# Reshaping a minibinder against a bacterial transglutaminase-like protein

An arginine projects from a strand of our target, a bacterial transglutaminase-like domain-containing protein, offering a charged tip and a long stem to lean against. Lysines lie nearby, while a helix elsewhere in the site displays aromatic rings.

Target: MGVITMDNQPISATFFKEGRWLTEFVTPDAMEIQELYRELTKDYPDRVARIRVIHEWVSREIKYKPYIKARLWVEGQSSSNADVWLPPSITRRIKVGNCANTSFLLASLLRNELDPGEVHVVLGNLHNGKAGGHAWVQVKLEDQAYIVESTCPDLPALVQAAVATRYEPVHYFNDQTAYAIEGKTVLEPFSRVYSTFLKEYLNWAYINGGR

Starting minibinder, 94 residues: LLDLLENFIPDTEDNEGVRFFLYFFIEYVGRHGSLSREETLDFIIFFLSLFGDIEEDDIDKIEEEFDKLTGDKERFTAEEILEILKKIMKKLDQ

Backbone model:
């Protein structure tokens, strides 16, 4: 099964071809993310225990909103169907997010625990009665891949990817790399196009309050 | 700035996220003086999507109520926007 690097991918309308724009949503070096990582993990000497407390905090403390709506401005026209992606420090501060936002935050925290090759945000399809686009995190421990579901505290923190057959990965990225699985598409494409106002406001809030 | 925020929503632990969001909104509008009609509606829908328990069907209702409350007004201060938001939230609870 082929894997397309970001240099070689016919990827979605997001900035996946360049990689860096997707990679901007995983921010392990943000001060507020590093502070949270240290606070969550300070009493846990075991790596797996530290991953578990990070998963528990994100999935329990961030109120899950599957549909965060914004008006989309394309060529001066508005639409109310834009799905909103938030920087991790904003999600941490407001404690509300969709599956993408919770996954970005989770991966950012975990990148403080694990090396770049060991943590990725995954965009793909979840086959749970009705198939639909979903985001989650993949962690590699001792060359075994695990799913970490950022939205559900009742699931185990680490689920072996090989047996998680309802999760169909399509895109992988973190702060350093982005790639896609050849021949696969996300059934409901993710969108990061905000109104000009919301982009300016969120960027301003990130610069002034999310650091 | 803090007086406006305190009058809108109390400083409790459960409100920490929404108060953070509103604090920077109030500062943002203050630096710009006002928001346009379109920007105000953008904020209201986004805010309610984040912090309200709204459904897809509620978006049309929000737009209708916004139009009723504002008529032909074109510019809005932070205080005006928060009062409009309060009225819409109250209407949605009915």
């Amino acid at each position: 099964m082929g894997v397309i690097t970001m240099d070689n991918q016919p990827i979605s309308a997001t900035f996946f071809k360049e990689g860096r724009w997707l990679t901007e949503f995983v921010t392990p070096d943000a001060m507020e993310i590093q502070e949270l990582y240290r606070e969550l993990t300070k009493d846990y000497p075991d790596r797996v225990a530290r991953i578990r407390v990070i998963h528990e905090w994100v999935s329990r403390e961030i109120k899950y909103k599957p549909y965060i709506k914004a008006r989309l401005w394309v060529e001066g026209q508005s639409s109310s169907n834009a799905d909103v992606w938030l920087p991790p420090s904003i999600t941490r501060r407001i404690k509300v997010g969709n599956c993408a936002n919770t996954s970005f935050l989770l991966a950012s925290l975990l990148r403080n625990e694990l090396d770049p090759g060991e943590v990725h945000v995954v965009l793909g399809n979840l086959h749970n009665g009705k198939a639909g686009g979903h985001a989650w995190v993949q962690v590699k421990l001792e060359d075994q891949a695990y799913i970490v579901e950022s939205t559900c505290p009742d699931l185990p923190a680490l689920v072996q990817a090989a047996v998680a057959t309802r999760y169909e990965p399509v895109h992988y990225f973190n702060d350093q790399t982005a790639y896609a699985i050849e021949g696969k598409t996300v059934l409901e494409p993710f969108s990061r196009v905000y109104s000009t106002f919301l982009k300016e406001y969120l960027n301003w809030a990130y610069i002034n309050g999310g650091r | 700035l803090l007086d406006l925020l305190e009058n809108f929503i109390p400083d409790t632990e459960d409100n920490e996220g929404v108060r953070f969001f509103l604090y920077f909104f109030i500062e943002y509008v203050g630096r710009h003086g006002s928001l346009s009609r379109e920007e105000t509606l953008d904020f209201i829908i986004f805010f309610l999507s984040l912090f309200g328990d709204i459904e897809e069907d509620d978006i049309d209702k929000i737009e209708e109520e916004f139009d009723k409350l504002t008529g032909d007004k074109e510019r809005f201060t932070a205080e005006e926007i928060l009062e409009i938001l309060k009225k819409i939230m109250k209407k949605l609870d009915q």

Every structure and binding change here is computed, not measured. Each step mutates the template, the best design so far, and mutated positions always belong to the binder.

## Step 1: tyrosine 28 to glutamate, isoleucine 59 to valine

The predicted effect of this pair is a looser hold. On binder helix 2, Tyr28 rests against the target's Phe197, Tyr201 and Trp204 and hydrogen-bonds to its Glu200, while Ile59 only grazes the target. Glutamate sacrifices the ring and may repel Glu200, though the variant has no reliable pose to confirm this. The template stays.

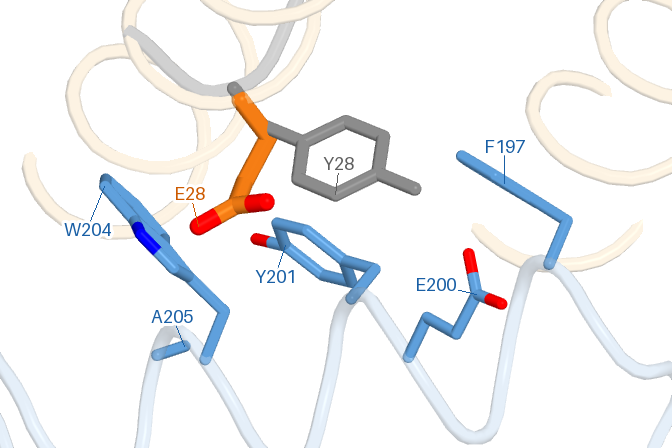
Tyrosine 28 (gray) to glutamate (orange), overlaid on the template's pose, with target Phe197, Glu200, Tyr201 and Trp204 in blue. The close-ups each come from a single predicted structure, whose polar contacts are dashed; the text goes by what most predictions agree on, which may be fewer bonds.

## Step 2: phenylalanine 51 to glutamine, isoleucine 59 to asparagine

With these mutations, affinity is expected to decrease. Phe51, on binder helix 3, covers the target's Ile94 and Val96, and Ile59 sits on helix 4. Polar amides may suit these hydrophobic positions poorly, but their contacts are uncertain. Neither is kept.

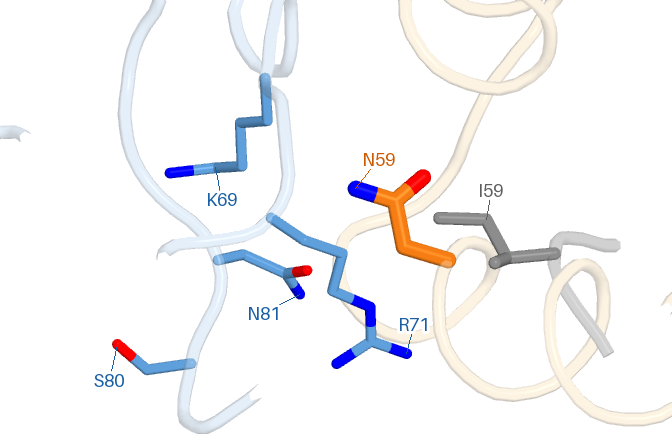
Isoleucine 59 to asparagine, with target Lys69, Arg71, Ser80 and Asn81.

## Step 3: glycine 17 to aspartate, phenylalanine 20 to glutamate

When these enter the template, modelled binding weakens, so both are dropped. On helix 2, Phe20 lies against the target's Ile90, Arg93 and Ile94, with Gly17 at the fringe. No trustworthy pose emerges; acids may fit the isoleucines badly despite the neighboring arginine.

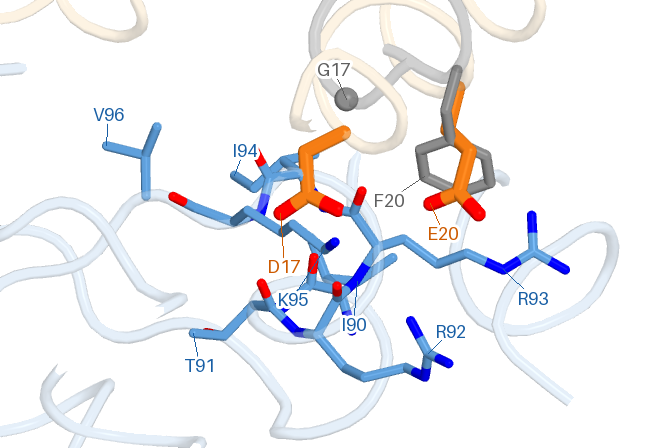
Glycine 17 to aspartate and phenylalanine 20 to glutamate, overlaid on the template's pose, with target Ile90, Arg93 and Ile94.

## Step 4: glutamate 27 to methionine, glutamate 39 to tyrosine

Relative to the template, this variant greatly reduces predicted binding and is discarded. Glu27 meets the target's Trp204, and Glu39, on helix 3, its Phe197. Methionine and tyrosine usually suit aromatic neighbors, so without a dependable pose the loss goes unexplained.

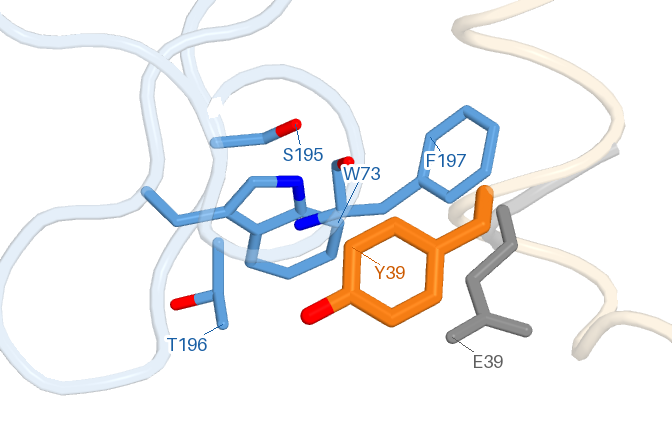
Glutamate 39 to tyrosine, overlaid on the template's pose, with target Trp73 and Phe197.

## Step 5: tyrosine 28 to asparagine, glutamate 39 to lysine

In this variant, the computed interaction is much weaker. Both original residues touch the target's Phe197, and asparagine is probably too small to replace tyrosine across the aromatic patch. The new arrangement is unresolved, and the template stands.

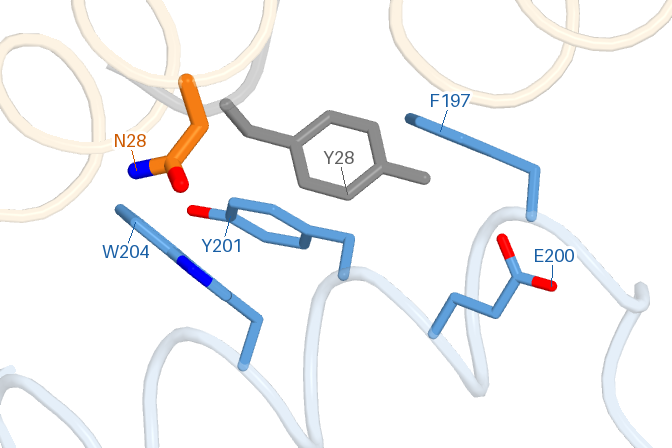
Tyrosine 28 to asparagine, overlaid on the template's pose, with target Phe197, Tyr201 and Trp204.

## Step 6: phenylalanine 21 to tyrosine, leucine 41 to phenylalanine

The modelled effect is a far looser grip. Phe21 nestles against the target's Ile94 and Tyr201, and Leu41 against its Arg71. An added hydroxyl or a bulkier side chain could crowd these contacts, although the variant cannot be placed reliably. Both are rejected.

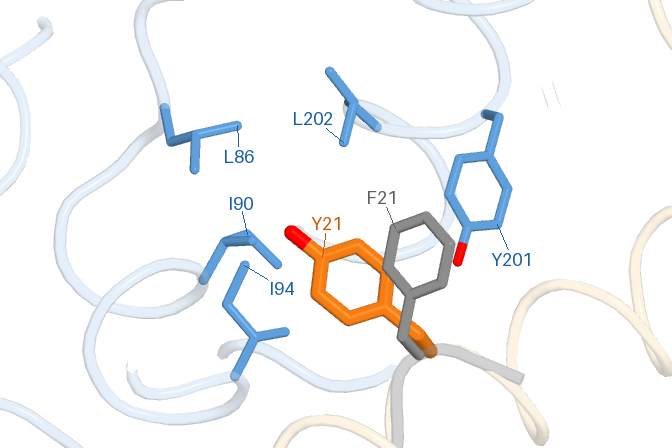
Phenylalanine 21 to tyrosine, overlaid on the template's pose, with target Ile90, Ile94 and Tyr201.

## Step 7: phenylalanine 51 to leucine, methionine 89 to isoleucine

Given these changes, predicted affinity falls, and the template remains. Leucine may reach the target's Ile94 and Val96 less well than Phe51. Met89, on helix 5, has no lasting target contact, so its replacement might act through the fold. No firm pose settles the question.

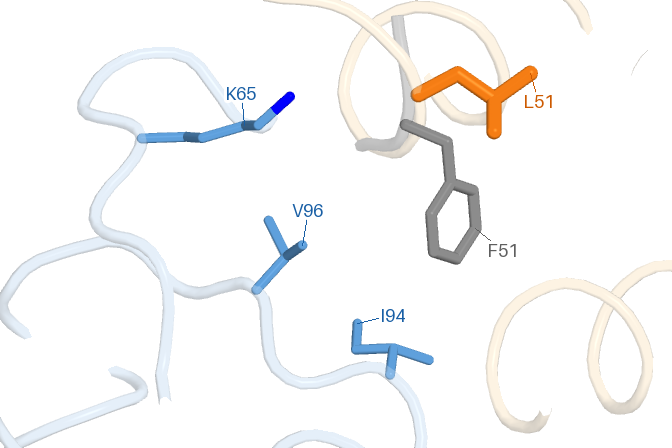
Phenylalanine 51 to leucine, with target Lys65, Ile94 and Val96.

## Step 8: phenylalanines 20 and 24 to leucine, glutamate 56 to arginine

Introducing this trio weakens predicted binding, and none is retained. The leucines shrink side chains facing the target's Ile90 and Trp204, respectively. Arginine reverses the charge that pairs Glu56 with the target's Lys69. Any of these could hurt, but the resulting geometry is unclear.

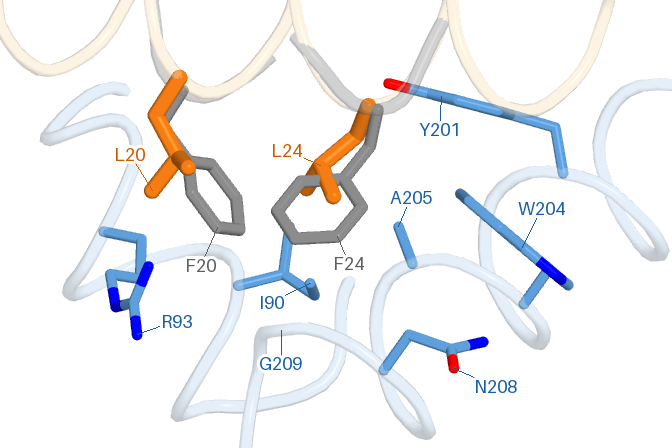
Phenylalanines 20 and 24 to leucine, overlaid on the template's pose, with target Ile90, Arg93 and Trp204.

## Step 9: glutamate 39 to lysine, aspartate 53 to phenylalanine

This variant sharply reduces modelled binding and is set aside. Asp53, in a binder loop, forms salt bridges with the target's Lys63 and Lys65, which phenylalanine cannot do. The charge reversal beside the target's Phe197 may also contribute; there is no convincing pose to inspect.

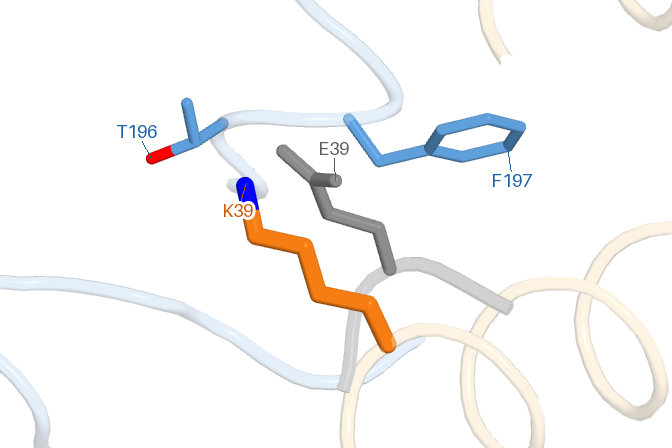
Glutamate 39 to lysine, with target Thr196 and Phe197.

## Step 10: phenylalanine 21 to glutamate, phenylalanine 43 to leucine, serine 49 to asparagine

Here the predicted interaction is greatly weakened, leaving the template unchanged. The pose is uncertain, but Glu21 would bring charge beside the target's hydrophobic Ile94, Leu43 offers no ring to its Phe197, and Asn49 might disturb serine's hydrogen bond to its Lys69 backbone.

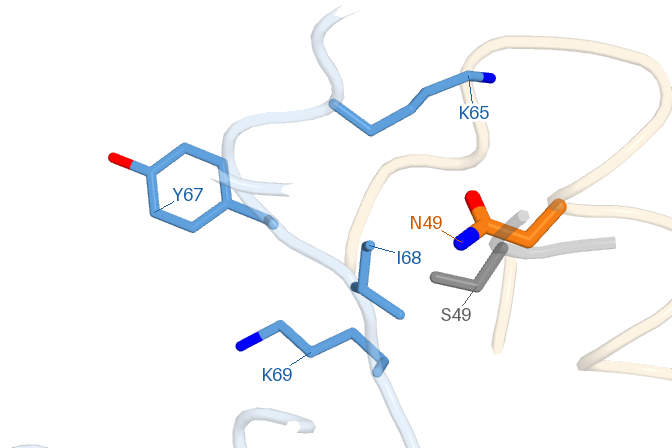
Serine 49 to asparagine, overlaid on the template's pose, with target Ile68 and Lys69.

## Step 11: leucine 48 to valine, glycine 52 to glutamate, isoleucine 59 to phenylalanine

The computed effect is a tighter hold. Where Ile59 only brushes the target, the larger Phe59 reaches its Tyr67 and Lys69. Glu52 preserves a backbone hydrogen bond to the target's Lys65, and position 48 still makes no regular contact.

The added ring plausibly helps, even as binder Asp42 trades its salt bridge with target Arg71 for a hydrogen bond to that residue's backbone. No mutation is tested alone, however, and all three join the template.

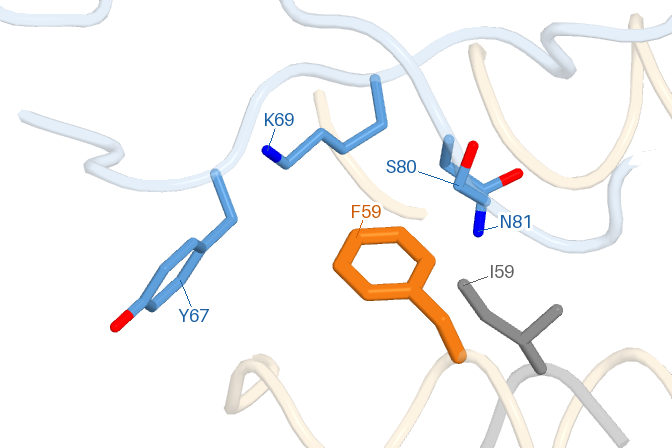
Isoleucine 59 to phenylalanine, with target Tyr67, Lys69 and Asn81.

## Step 12: phenylalanine 24 to tyrosine, glutamate 39 to lysine, phenylalanine 51 to methionine

With this set, affinity is expected to drop. Tyr24 keeps the target's Trp204 but leaves its Phe197 and Tyr201, hydrogen-bonding to its Asn208 backbone instead. Lys39 still touches Phe197, and the Met51 backbone bonds to target Lys65. Binder Phe20 also loses target Ile90 and Trp204, so lost packing may outweigh the gains. The template stays.

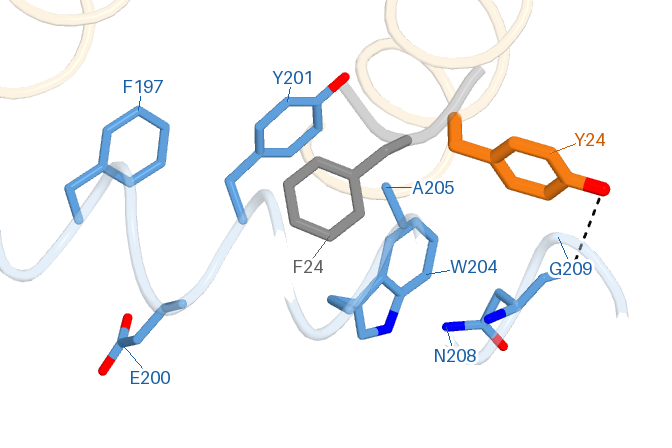
Phenylalanine 24 to tyrosine, with target Phe197, Trp204 and Asn208.

## Step 13: glutamate 39 to threonine, glutamate 52 to tyrosine, glutamate 55 to tryptophan

Adding these to the template severely weakens modelled binding, so none carries forward. Glu39 adjoins the target's Phe197, while loop residues Glu52 and Glu55 lie by its Lys65 and Tyr67. Removing three acids may lessen attraction to this lysine-rich site, although no reliable structure shows it.

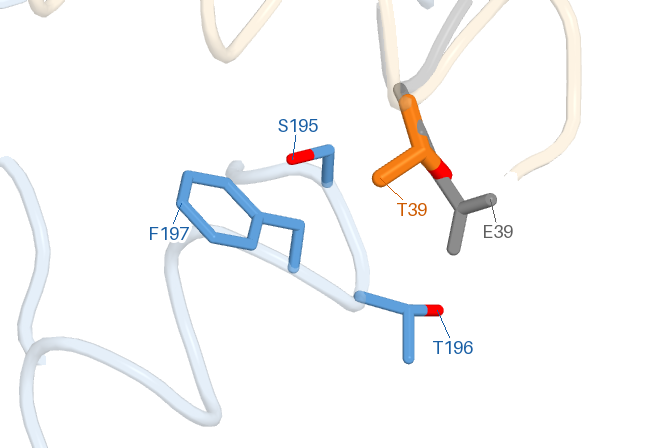
Glutamate 39 to threonine, with target Ser195, Thr196 and Phe197.

## Step 14: aspartate 42 to alanine, leucine 82 to alanine

Against the template, this pair cuts predicted binding steeply and is dropped. Alanine cannot reproduce Asp42's hydrogen bonds to the target's Ser195 and Arg71 backbone. Leu82, on helix 5, makes no consistent target contact but may support the fold. The pose is doubtful and the two effects are inseparable.

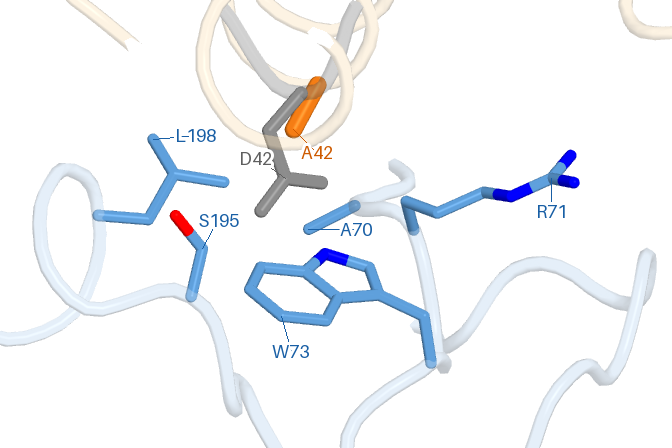
Aspartate 42 to alanine, overlaid on the template's pose, with target Arg71, Trp73 and Ser195.

## Step 15: phenylalanine 24 to glutamate, isoleucine 45 to serine

In this variant, the modelled interaction is greatly strengthened. Position 24 leaves the target's aromatic patch to touch its Gly209 and hydrogen-bond to its Gly210 backbone. On helix 3, Ser45 exchanges isoleucine's contacts with target Lys69 and Asn81 for packing against Arg71 and a hydrogen bond to its backbone.

The whole binder shifts: its Phe21 gains target Ile90 and Ile94 as its Phe20 loses contacts. Polar side chains pairing with exposed backbone may favor this new seating. Both mutations enter the template.

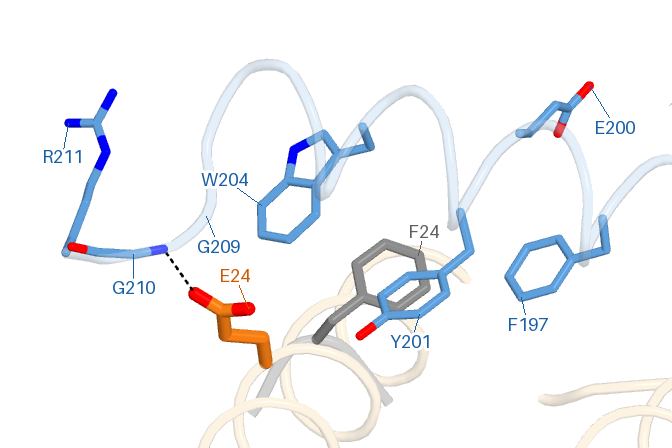
Phenylalanine 24 to glutamate, with target Trp204, Gly209 and Gly210.

## Step 16: valine 18 to alanine, phenylalanine 25 to leucine, isoleucine 54 to leucine

The predicted result is a much looser hold. Ala18 loses the target's Val96, Leu25 touches its Tyr201 without the earlier backbone hydrogen bond, and Leu54 gives up a faint contact with its Tyr67. Binder Ser45 also loses its bond to target Arg71, suggesting a wider disturbance. None is kept.

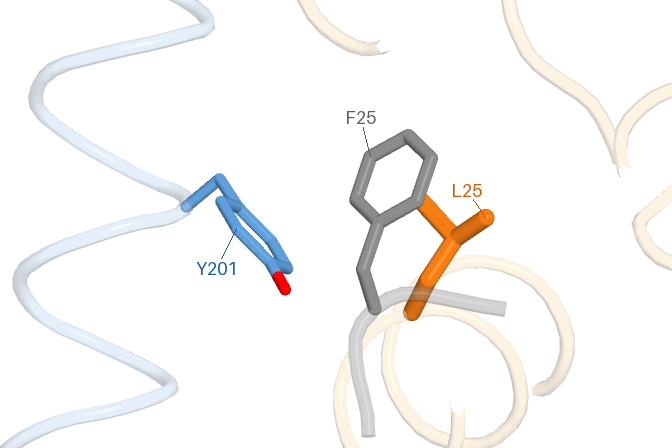
Phenylalanine 25 to leucine, with target Tyr201.

## Step 17: phenylalanine 25 to methionine, aspartate 42 to alanine

With these mutations, affinity is expected to increase. Met25 only skims the target's Leu198 and Tyr201, losing phenylalanine's closer contact, and Ala42 gives up the hydrogen bond to its Ser195. These thinner contacts do not explain the gain. Ala42 also appears in step 14, so the partner mutation or the shifted pose probably matters. Both are adopted.

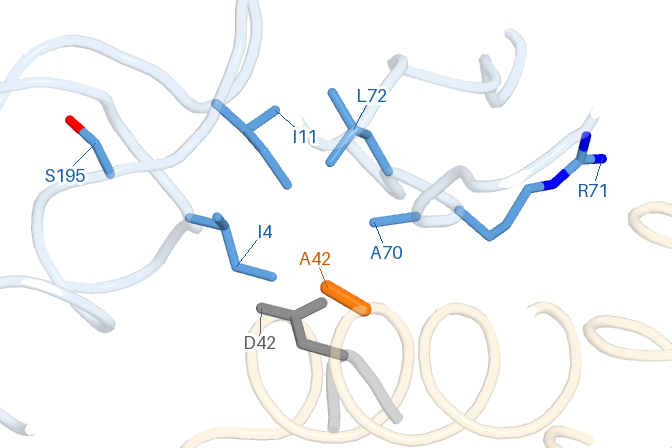
Aspartate 42 to alanine, with target Ala70, Arg71, Leu72 and Ser195.

## The resulting design

The best design combines steps 11, 15 and 17. It has a confidently modelled interface and is predicted to bind far better than the start.

Final sequence: LLDLLENFIPDTEDNEGVRFFLYEMIEYVGRHGSLSREETLAFISFFVSLFEDIEEDDFDKIEEEFDKLTGDKERFTAEEILEILKKIMKKLDQ

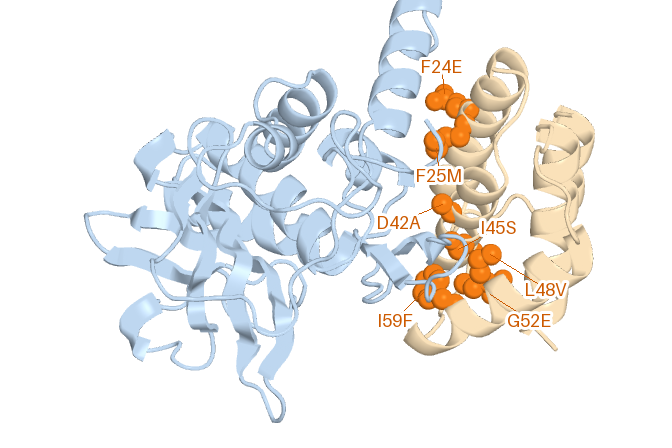
The final complex, with the target pale blue, the binder pale orange and side chains that differ from the start as orange spheres.

## What this target wants

The predictions favor surrounding the target's Arg71, with binder Leu41 and Phe59 packing against it, Asp60 and Glu63 pairing with its charge, and a small Ser45 bonding to its backbone. Binder Ser49 similarly bonds to the backbone of target Lys69, while acids at binder positions 53 and 56 meet the target's lysines.

They also favor rings on the hydrophobic patches: binder Phe21 on target Ile90 and Ile94, binder Phe46 on target Ile68 and Val84, and binder Tyr28 on target Phe197, Tyr201 and Trp204.

The modelled losses argue against replacing Phe21 or Tyr28, or removing the acids at 39, 53 and 56, though each change is only tested alongside others. Bulk is not always preferred, since glutamate at 24 and serine at 45 together outperform larger hydrophobic residues in the predictions.